# Side-chain swaps in a minibinder against a muconolactone isomerase domain

The target is a muconolactone isomerase domain-containing protein from Corynebacterium.

Target sequence: MSNPYLVIIRATTPDDMDPEVRADLLQRTRDMLPAGFYQVVGQRSVAGILETEDIDAWVAQLPLAPWAEVEVTALRQR

Starting binder sequence: MILRRLRSEDGDIEVILVLSKDDDGKLFFQVARPRGKKPVELTIPIGKGKKERVVLSSPNRIVYKSVVFELSREEADEILDEIAEEFGMEEIE

Backbone model:
């Protein structure tokens, strides 16, 4: 059963990460996001609505996951 | 990919530890707090004498914080087993 979530992803990449590696991780992560994700004004974060059957797995599969902080709020259908 | 998923549930505190490996084979874990109201604090050895402190203090939402291990899978499993025993966590799934 797929459930909707409000998701905010914040990059926590270390300062000494190779810039090319960081850029690749960010781009691959952006490429995996469904339509409708937005840049959060004033933050290094993106936010959007995700539907998934397993939120833990979805978060863990993000290319940026090892260097991300992810906030999730469960939503309900009306 | 998720390698292990552990869950602690104790009244006002619930924590999930997820050990994962990314597409490049890097081991990391995530600490998530799906339903707890009390703050959770863990200090986790990550290798080479380094420790990471994870504090989850957001009672109204689930937060995943990630820590990258500089350890072998065997060493990471041992650390996760020790945390699971200390906090009464069970394997889930």

Every structure and every change in binding described here is a computed prediction rather than a measurement.

## Step 1: D22A, Q30M, V68P

The thing to know about D22A, Q30M and V68P is that together they are predicted to strengthen the interaction with the target. On the binder's third strand, Gln30 only grazes the target, whereas Met30 rests against target Val59 and Ala60, a nonpolar patch that plausibly suits a greasier side chain. In the binder's loops, Ala22 finds target Pro63, and Pro68 keeps valine's contact with target Pro66. The shares of the gain cannot be separated, and all three swaps enter the template, the best design so far.

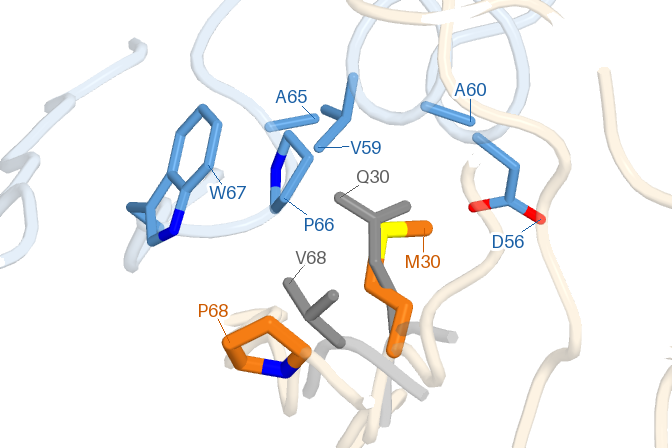
Q30M and V68P near target Val59, Ala60 and Pro66, with old side chains in gray, new ones in orange and target residues in blue. Dashes in these pictures mark polar contacts in a single prediction; the discussion ignores those that don't recur across predictions.

## Step 2: I2L, F28L

The binder bearing I2L and F28L is predicted to underperform the template by a wide margin. Binder Ile2, on the first strand, lies against target Asp56 and Ala60, while binder Phe28, on the third, covers target Ala65 and Pro66. Neither leucine holds a steady contact. Both swaps stay hydrophobic, which suggests that shape matters at one or both sites. The template is unchanged.

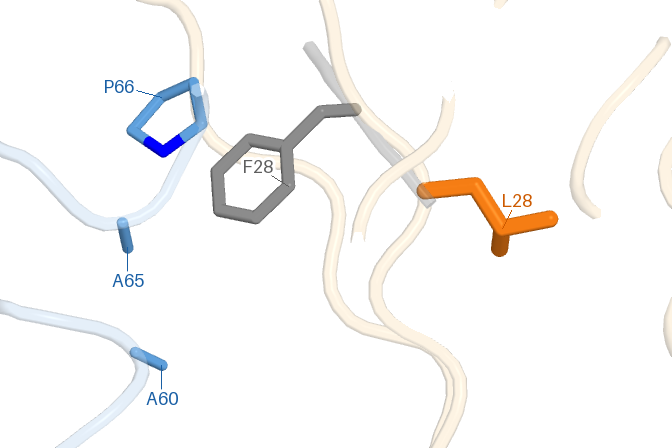
F28L beside target Ala60, Ala65 and Pro66.

## Step 3: K21W, S66R

If the binder is edited by K21W and S66R, it is expected to bind much less strongly. In the template, the binder's loop residue Lys21 touches target Gln61 and makes a backbone hydrogen bond to target Arg28. Binder Ser66, on the sixth strand, sits against target Pro66 and hydrogen-bonds to the backbone at Ala65 and Ala68. The variant has no reliably modelled placement, so crowding by the larger side chains is only a guess. Both swaps are dropped.

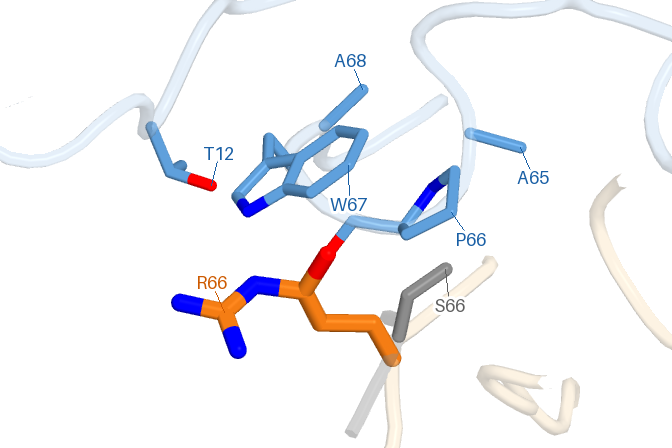
S66R with target Ala65, Pro66, Trp67 and Ala68.

## Step 4: K21A, A22D, V63T, E93N

Carrying K21A, A22D, V63T and E93N, the binder forms a predicted interaction weaker than the template's. Binder Ala21 loses lysine's contacts with target Arg28 and Gln61, and restoring aspartate at binder position 22 gives up the packing on target Pro63. Binder position 63 stays marginal, and position 93 has no lasting contact either way. The loop at 21 and 22 is the likeliest source of the loss, and the template stands.

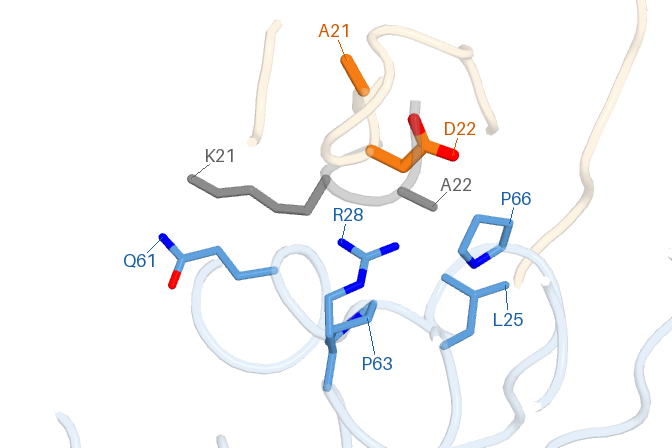
A22D and K21A near target Arg28, Gln61, Pro63 and Pro66.

## Step 5: S20T, F28I

With S20T and F28I, the binder is expected to bind far less tightly. Binder Ile28 still reaches target Pro66 but lacks phenylalanine's contact with target Ala65, perhaps because a short, branched side chain covers less surface than a ring. The binder's loop position 20 only brushes the target before and after, while binder Lys21 comes off target Gln61. Neither swap is kept.

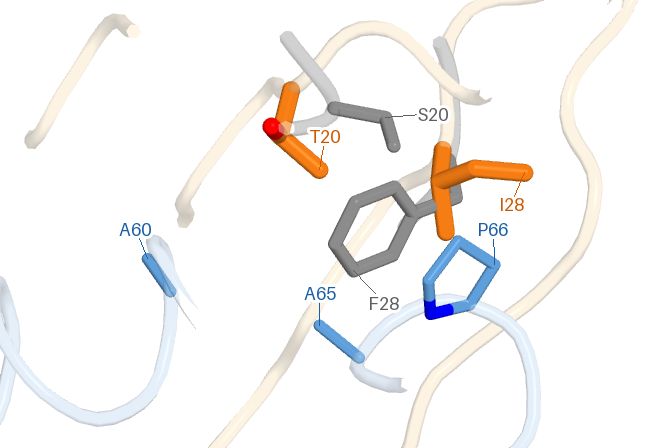
F28I and S20T with target Ala60, Ala65 and Pro66.

## Step 6: I2M, F28M, V63H, Y64L

It seems from the modelling that the I2M, F28M, V63H, Y64L variant binds much less strongly than the template. Binder Tyr64 normally lies against target Asp56, Val59, Val70 and Val72, hydrogen-bonds to Asp56, and pairs its backbone with Val70. Leucine has neither the ring nor the hydroxyl. With binder Ile2 and Phe28 also replaced, and no trustworthy arrangement of the complex, no single swap can be blamed. The template remains.

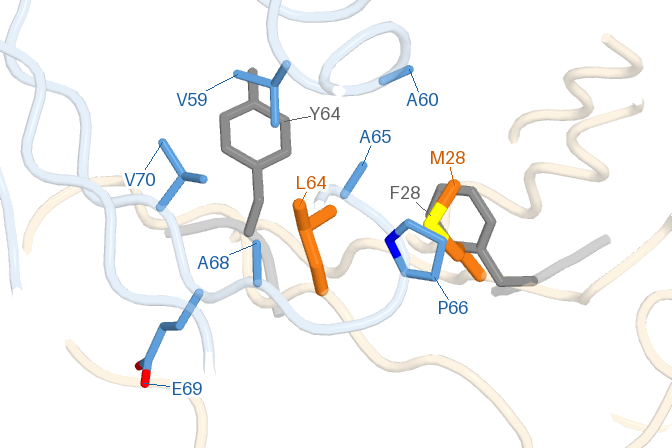
Y64L and F28M near target Val59, Ala65, Pro66 and Val70, with the variant laid onto the earlier design's pose.

## Step 7: R5K, A32K

The thing to know about R5K and A32K is that the pair strengthens the predicted interaction. Binder Lys5 preserves arginine's salt bridge to target Asp56. On the third strand, binder Ala32 has no steady contact, but Lys32 reaches the same aspartate and adds a second bridge. Binder Ile62 also settles against target Val72. Extra positive charge beside an acidic residue is a reasonable explanation, although neither swap is tested alone. Both join the template.

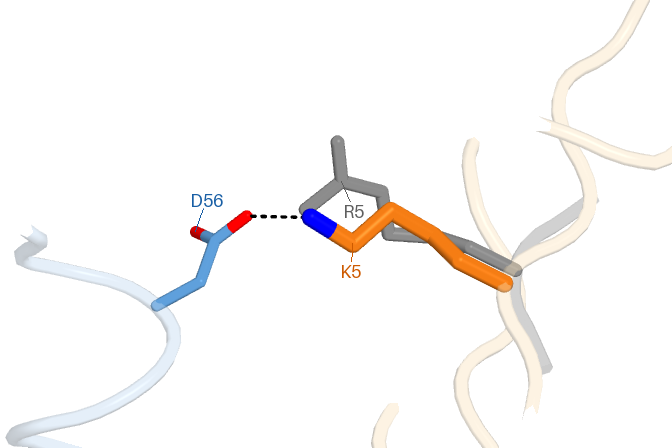
R5K beside target Asp56.

## Step 8: I2L, F28N, R61K, Y64R

The binder bearing I2L, F28N, R61K and Y64R falls far below the template in predicted binding. Two binder aromatics that cover largely nonpolar target surface, Phe28 and Tyr64, become polar or charged, which probably suits those sites poorly. Binder Lys61 could in principle retain arginine's salt bridge to target Glu71, but the complex is too uncertain to read new contacts from. All four swaps are discarded.

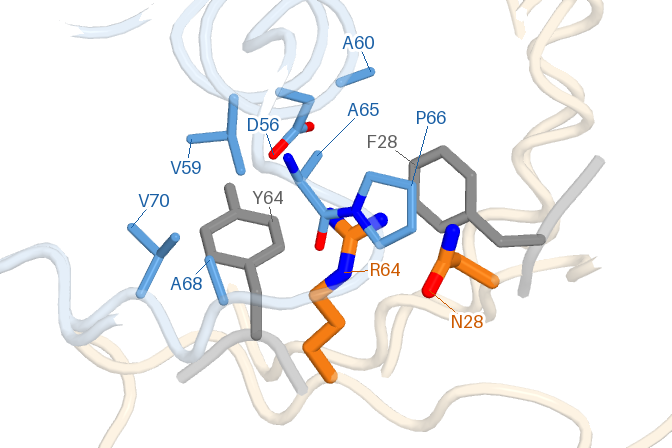
Y64R and F28N with target Asp56, Val59, Ala65, Pro66 and Val70.

## Step 9: I62L, P68N

If the binder is edited by I62L and P68N, it is predicted to bind less strongly. On the sixth strand, binder Leu62 keeps both the packing and the backbone hydrogen bond with target Val72. Binder Asn68 touches target Trp67, where proline touches Pro66. These contacts do little to explain the loss, though giving up proline may loosen the loop. The template is retained.

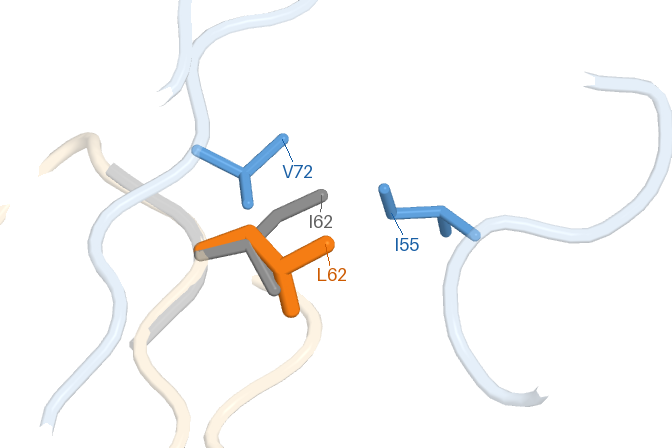
I62L near target Ile55 and Val72.

## Step 10: I13L, K21A, P34A, I79V

Carrying I13L, K21A, P34A and I79V, the binder forms a computed interaction stronger than the template's. Here binder Ala21 keeps the backbone hydrogen bond to target Arg28 and the contact with Gln61, so the losses in step 4 do not follow inevitably from alanine. Binder Asp23 gains a salt bridge to target Arg28, though it also approaches the like-charged target Asp24, and binder Pro68 eases off target Pro66. Binder positions 13, 34 and 79 make no steady target contact, so any effect from them is presumably indirect. All four swaps pass into the template.

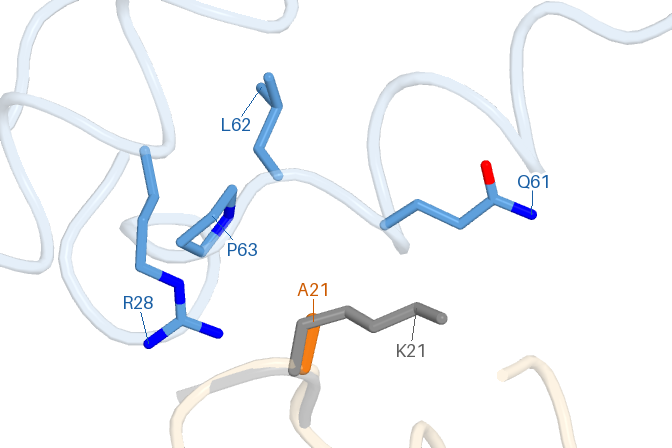
K21A with target Arg28, Gln61, Leu62 and Pro63.

## Step 11: L19E, V40A, N60D, R61K

With L19E, V40A, N60D and R61K, the binder is expected to bind about as tightly as before. The binder's loop residue Lys61 reproduces arginine's packing and salt bridge with target Glu71, suggesting that either positive side chain serves. Binder Asp60 skims target Thr73, and positions 19 and 40 stay out of contact. Binder Ala22 gains packing on target Pro63, while binder Asp23 leaves target Arg28 and Asp24. The template stays as it is.

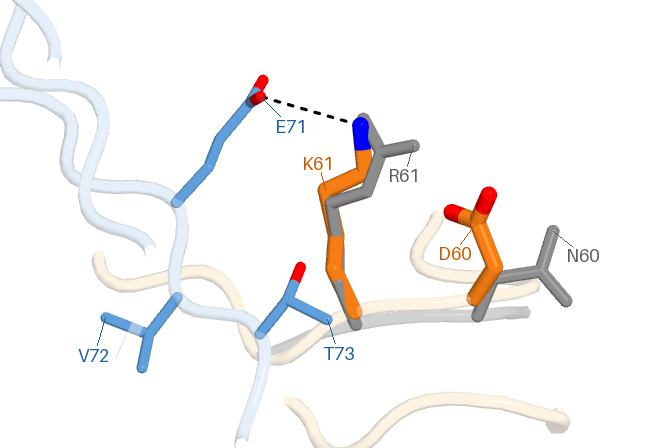
R61K and N60D beside target Glu71, Val72 and Thr73.

## Step 12: I2V, F28L, P68A

It seems that the I2V, F28L, P68A variant is modelled as binding less strongly than the template. Binder Val2 only just reaches target Asp56 and Ala60, Leu28 holds target Pro66 but not Ala65, and Ala68 loses proline's faint contacts. The backbone hydrogen bond between binder Ser66 and target Ala68 also goes. Three smaller side chains appear to leave the interface underfilled, despite new packing by binder Ala22. None is carried forward.

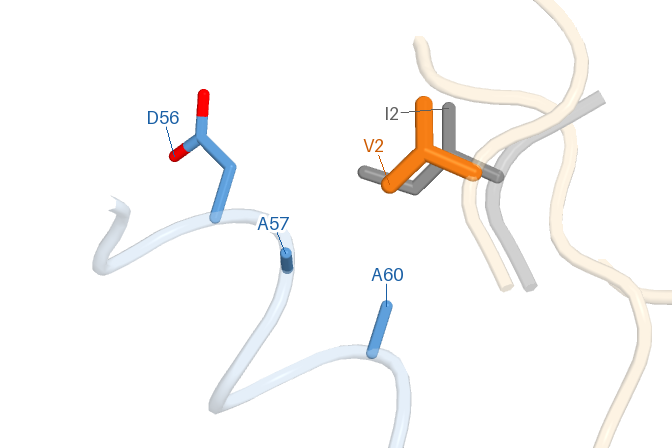
I2V near target Asp56, Ala57 and Ala60.

## Step 13: V63R, S66Y

The thing to know about V63R and S66Y is that they greatly weaken the predicted interaction. Binder Arg63 trades valine's contact with target Glu69 for a salt bridge to Glu71. Binder Tyr66 lies against target Ala65 and Pro66 but loses all of serine's hydrogen bonds to the target backbone. As in step 3, a bulky residue may be unable to fit where serine does, and the new bridge does not rescue the pair. The template holds.

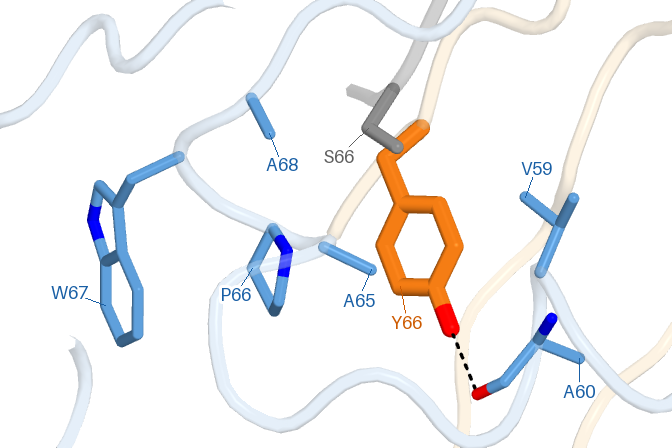
S66Y with target Ala65, Pro66, Trp67 and Ala68.

## Step 14: A22T, K32N, Y64L, P68Y

The binder bearing A22T, K32N, Y64L and P68Y is computed to underperform the template badly. Binder Leu64 keeps the three target valines and the backbone pairing but lets go of target Asp56. Binder Asn32 offers that aspartate a neutral hydrogen bond in place of a salt bridge, and the binder's links to target Arg28 disappear. These polar losses probably outweigh the packing that binder Thr22 adds on target Leu25 and binder Tyr68 on target Pro66 and Trp67. The swaps are set aside.

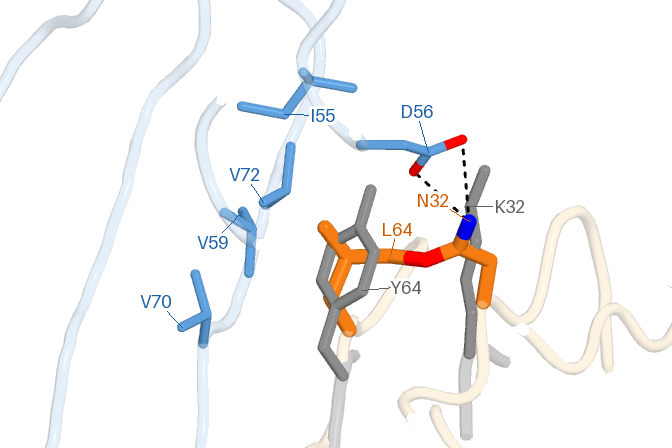
Y64L and K32N near target Asp56, Val59, Val70 and Val72.

## Step 15: D23E, I62M, S66F

If the binder is edited by D23E, I62M and S66F, it is expected to bind far less strongly. Binder Glu23 loses the bridge to target Arg28, while Met62 preserves the contacts with target Val72. Binder Phe66 touches target Val59, Ala65, Ala68 and Val70, yet serine's hydrogen bonds vanish, and binder Ile2 and Phe28 each lose some packing. The ring may be displacing its neighbours. The template is unaltered.

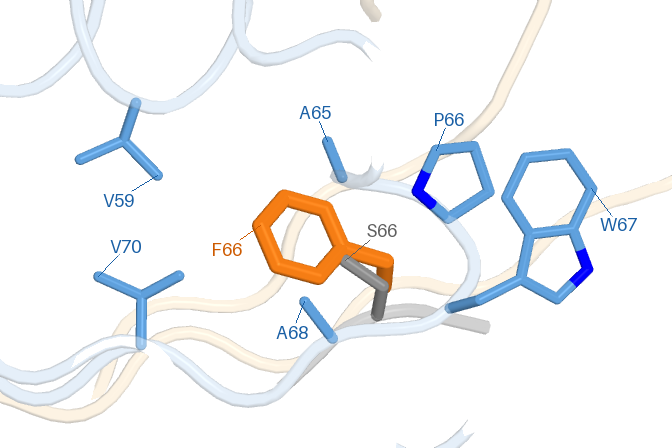
S66F among target Val59, Ala65, Ala68 and Val70.

## Step 16: A21I, F28M

Carrying A21I and F28M, the binder forms a predicted interaction weaker than the template's. Binder Met28 still touches target Ala65 and Pro66, but Ile21 only grazes target Arg28 and Gln61. Both binder links to Arg28 are lost, along with the backbone bond from binder Ser66 to target Ala68. A branched residue may disturb the loop, or methionine may fit less snugly than a ring. Neither swap is adopted.

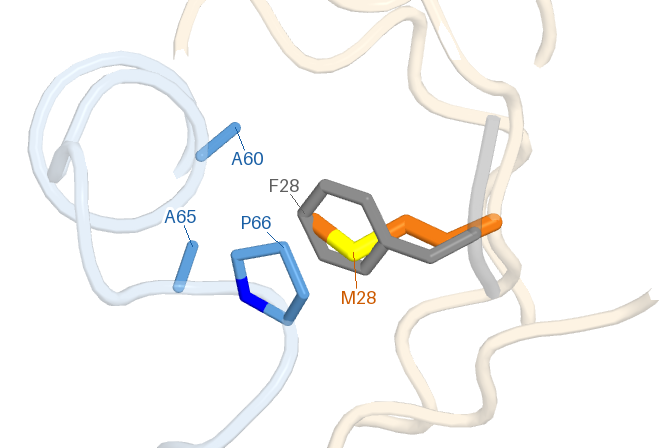
F28M beside target Ala60, Ala65 and Pro66.

## The final design

The best design overall is the template from step 10, carrying R5K, I13L, K21A, D22A, Q30M, A32K, P34A, V68P and I79V. It is predicted to bind far more strongly than the starting binder, and its interface is modelled with confidence.

Final sequence: MILRKLRSEDGDLEVILVLSAADDGKLFFMVKRARGKKPVELTIPIGKGKKERVVLSSPNRIVYKSVPFELSREEADEVLDEIAEEFGMEEIE

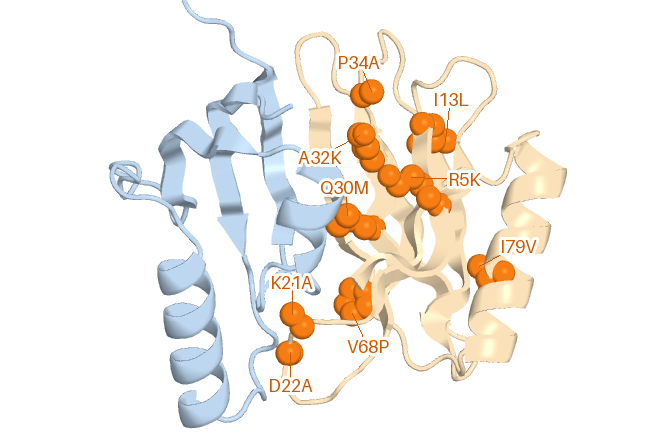
The whole final complex, with the target in pale blue, the binder in pale orange and side chains that differ from the start as orange spheres.

## What this target wants from a binder

The predictions favor a binder strand paired with the target's, through backbone hydrogen bonds from binder Ile62, Tyr64 and Ser66 to target Val72, Val70 and Ala68. Tyrosine suits position 64, covering target valines while hydrogen-bonding to Asp56. Position 66 appears to need a small hydrogen-bonding side chain, since every variant with a large one is predicted to bind far more weakly.

Around this strand, the models favor close nonpolar packing: binder Phe28 on target Ala65 and Pro66, Met30 on Val59 and Ala60, and Ile2 against Ala60. They also favor positive charge at binder positions 5 and 32, facing target Asp56, and at 61, facing target Glu71. The loop with binder Ala21, Ala22 and Asp23 can engage target Arg28 and Gln61, though its contacts come and go.

The predictions argue against replacing binder Ile2, Phe28 or Tyr64, even with other hydrophobic residues, and against trading backbone hydrogen bonds for bulk. Because every step combines swaps, these preferences rest on recurring patterns and contacts rather than on isolated tests.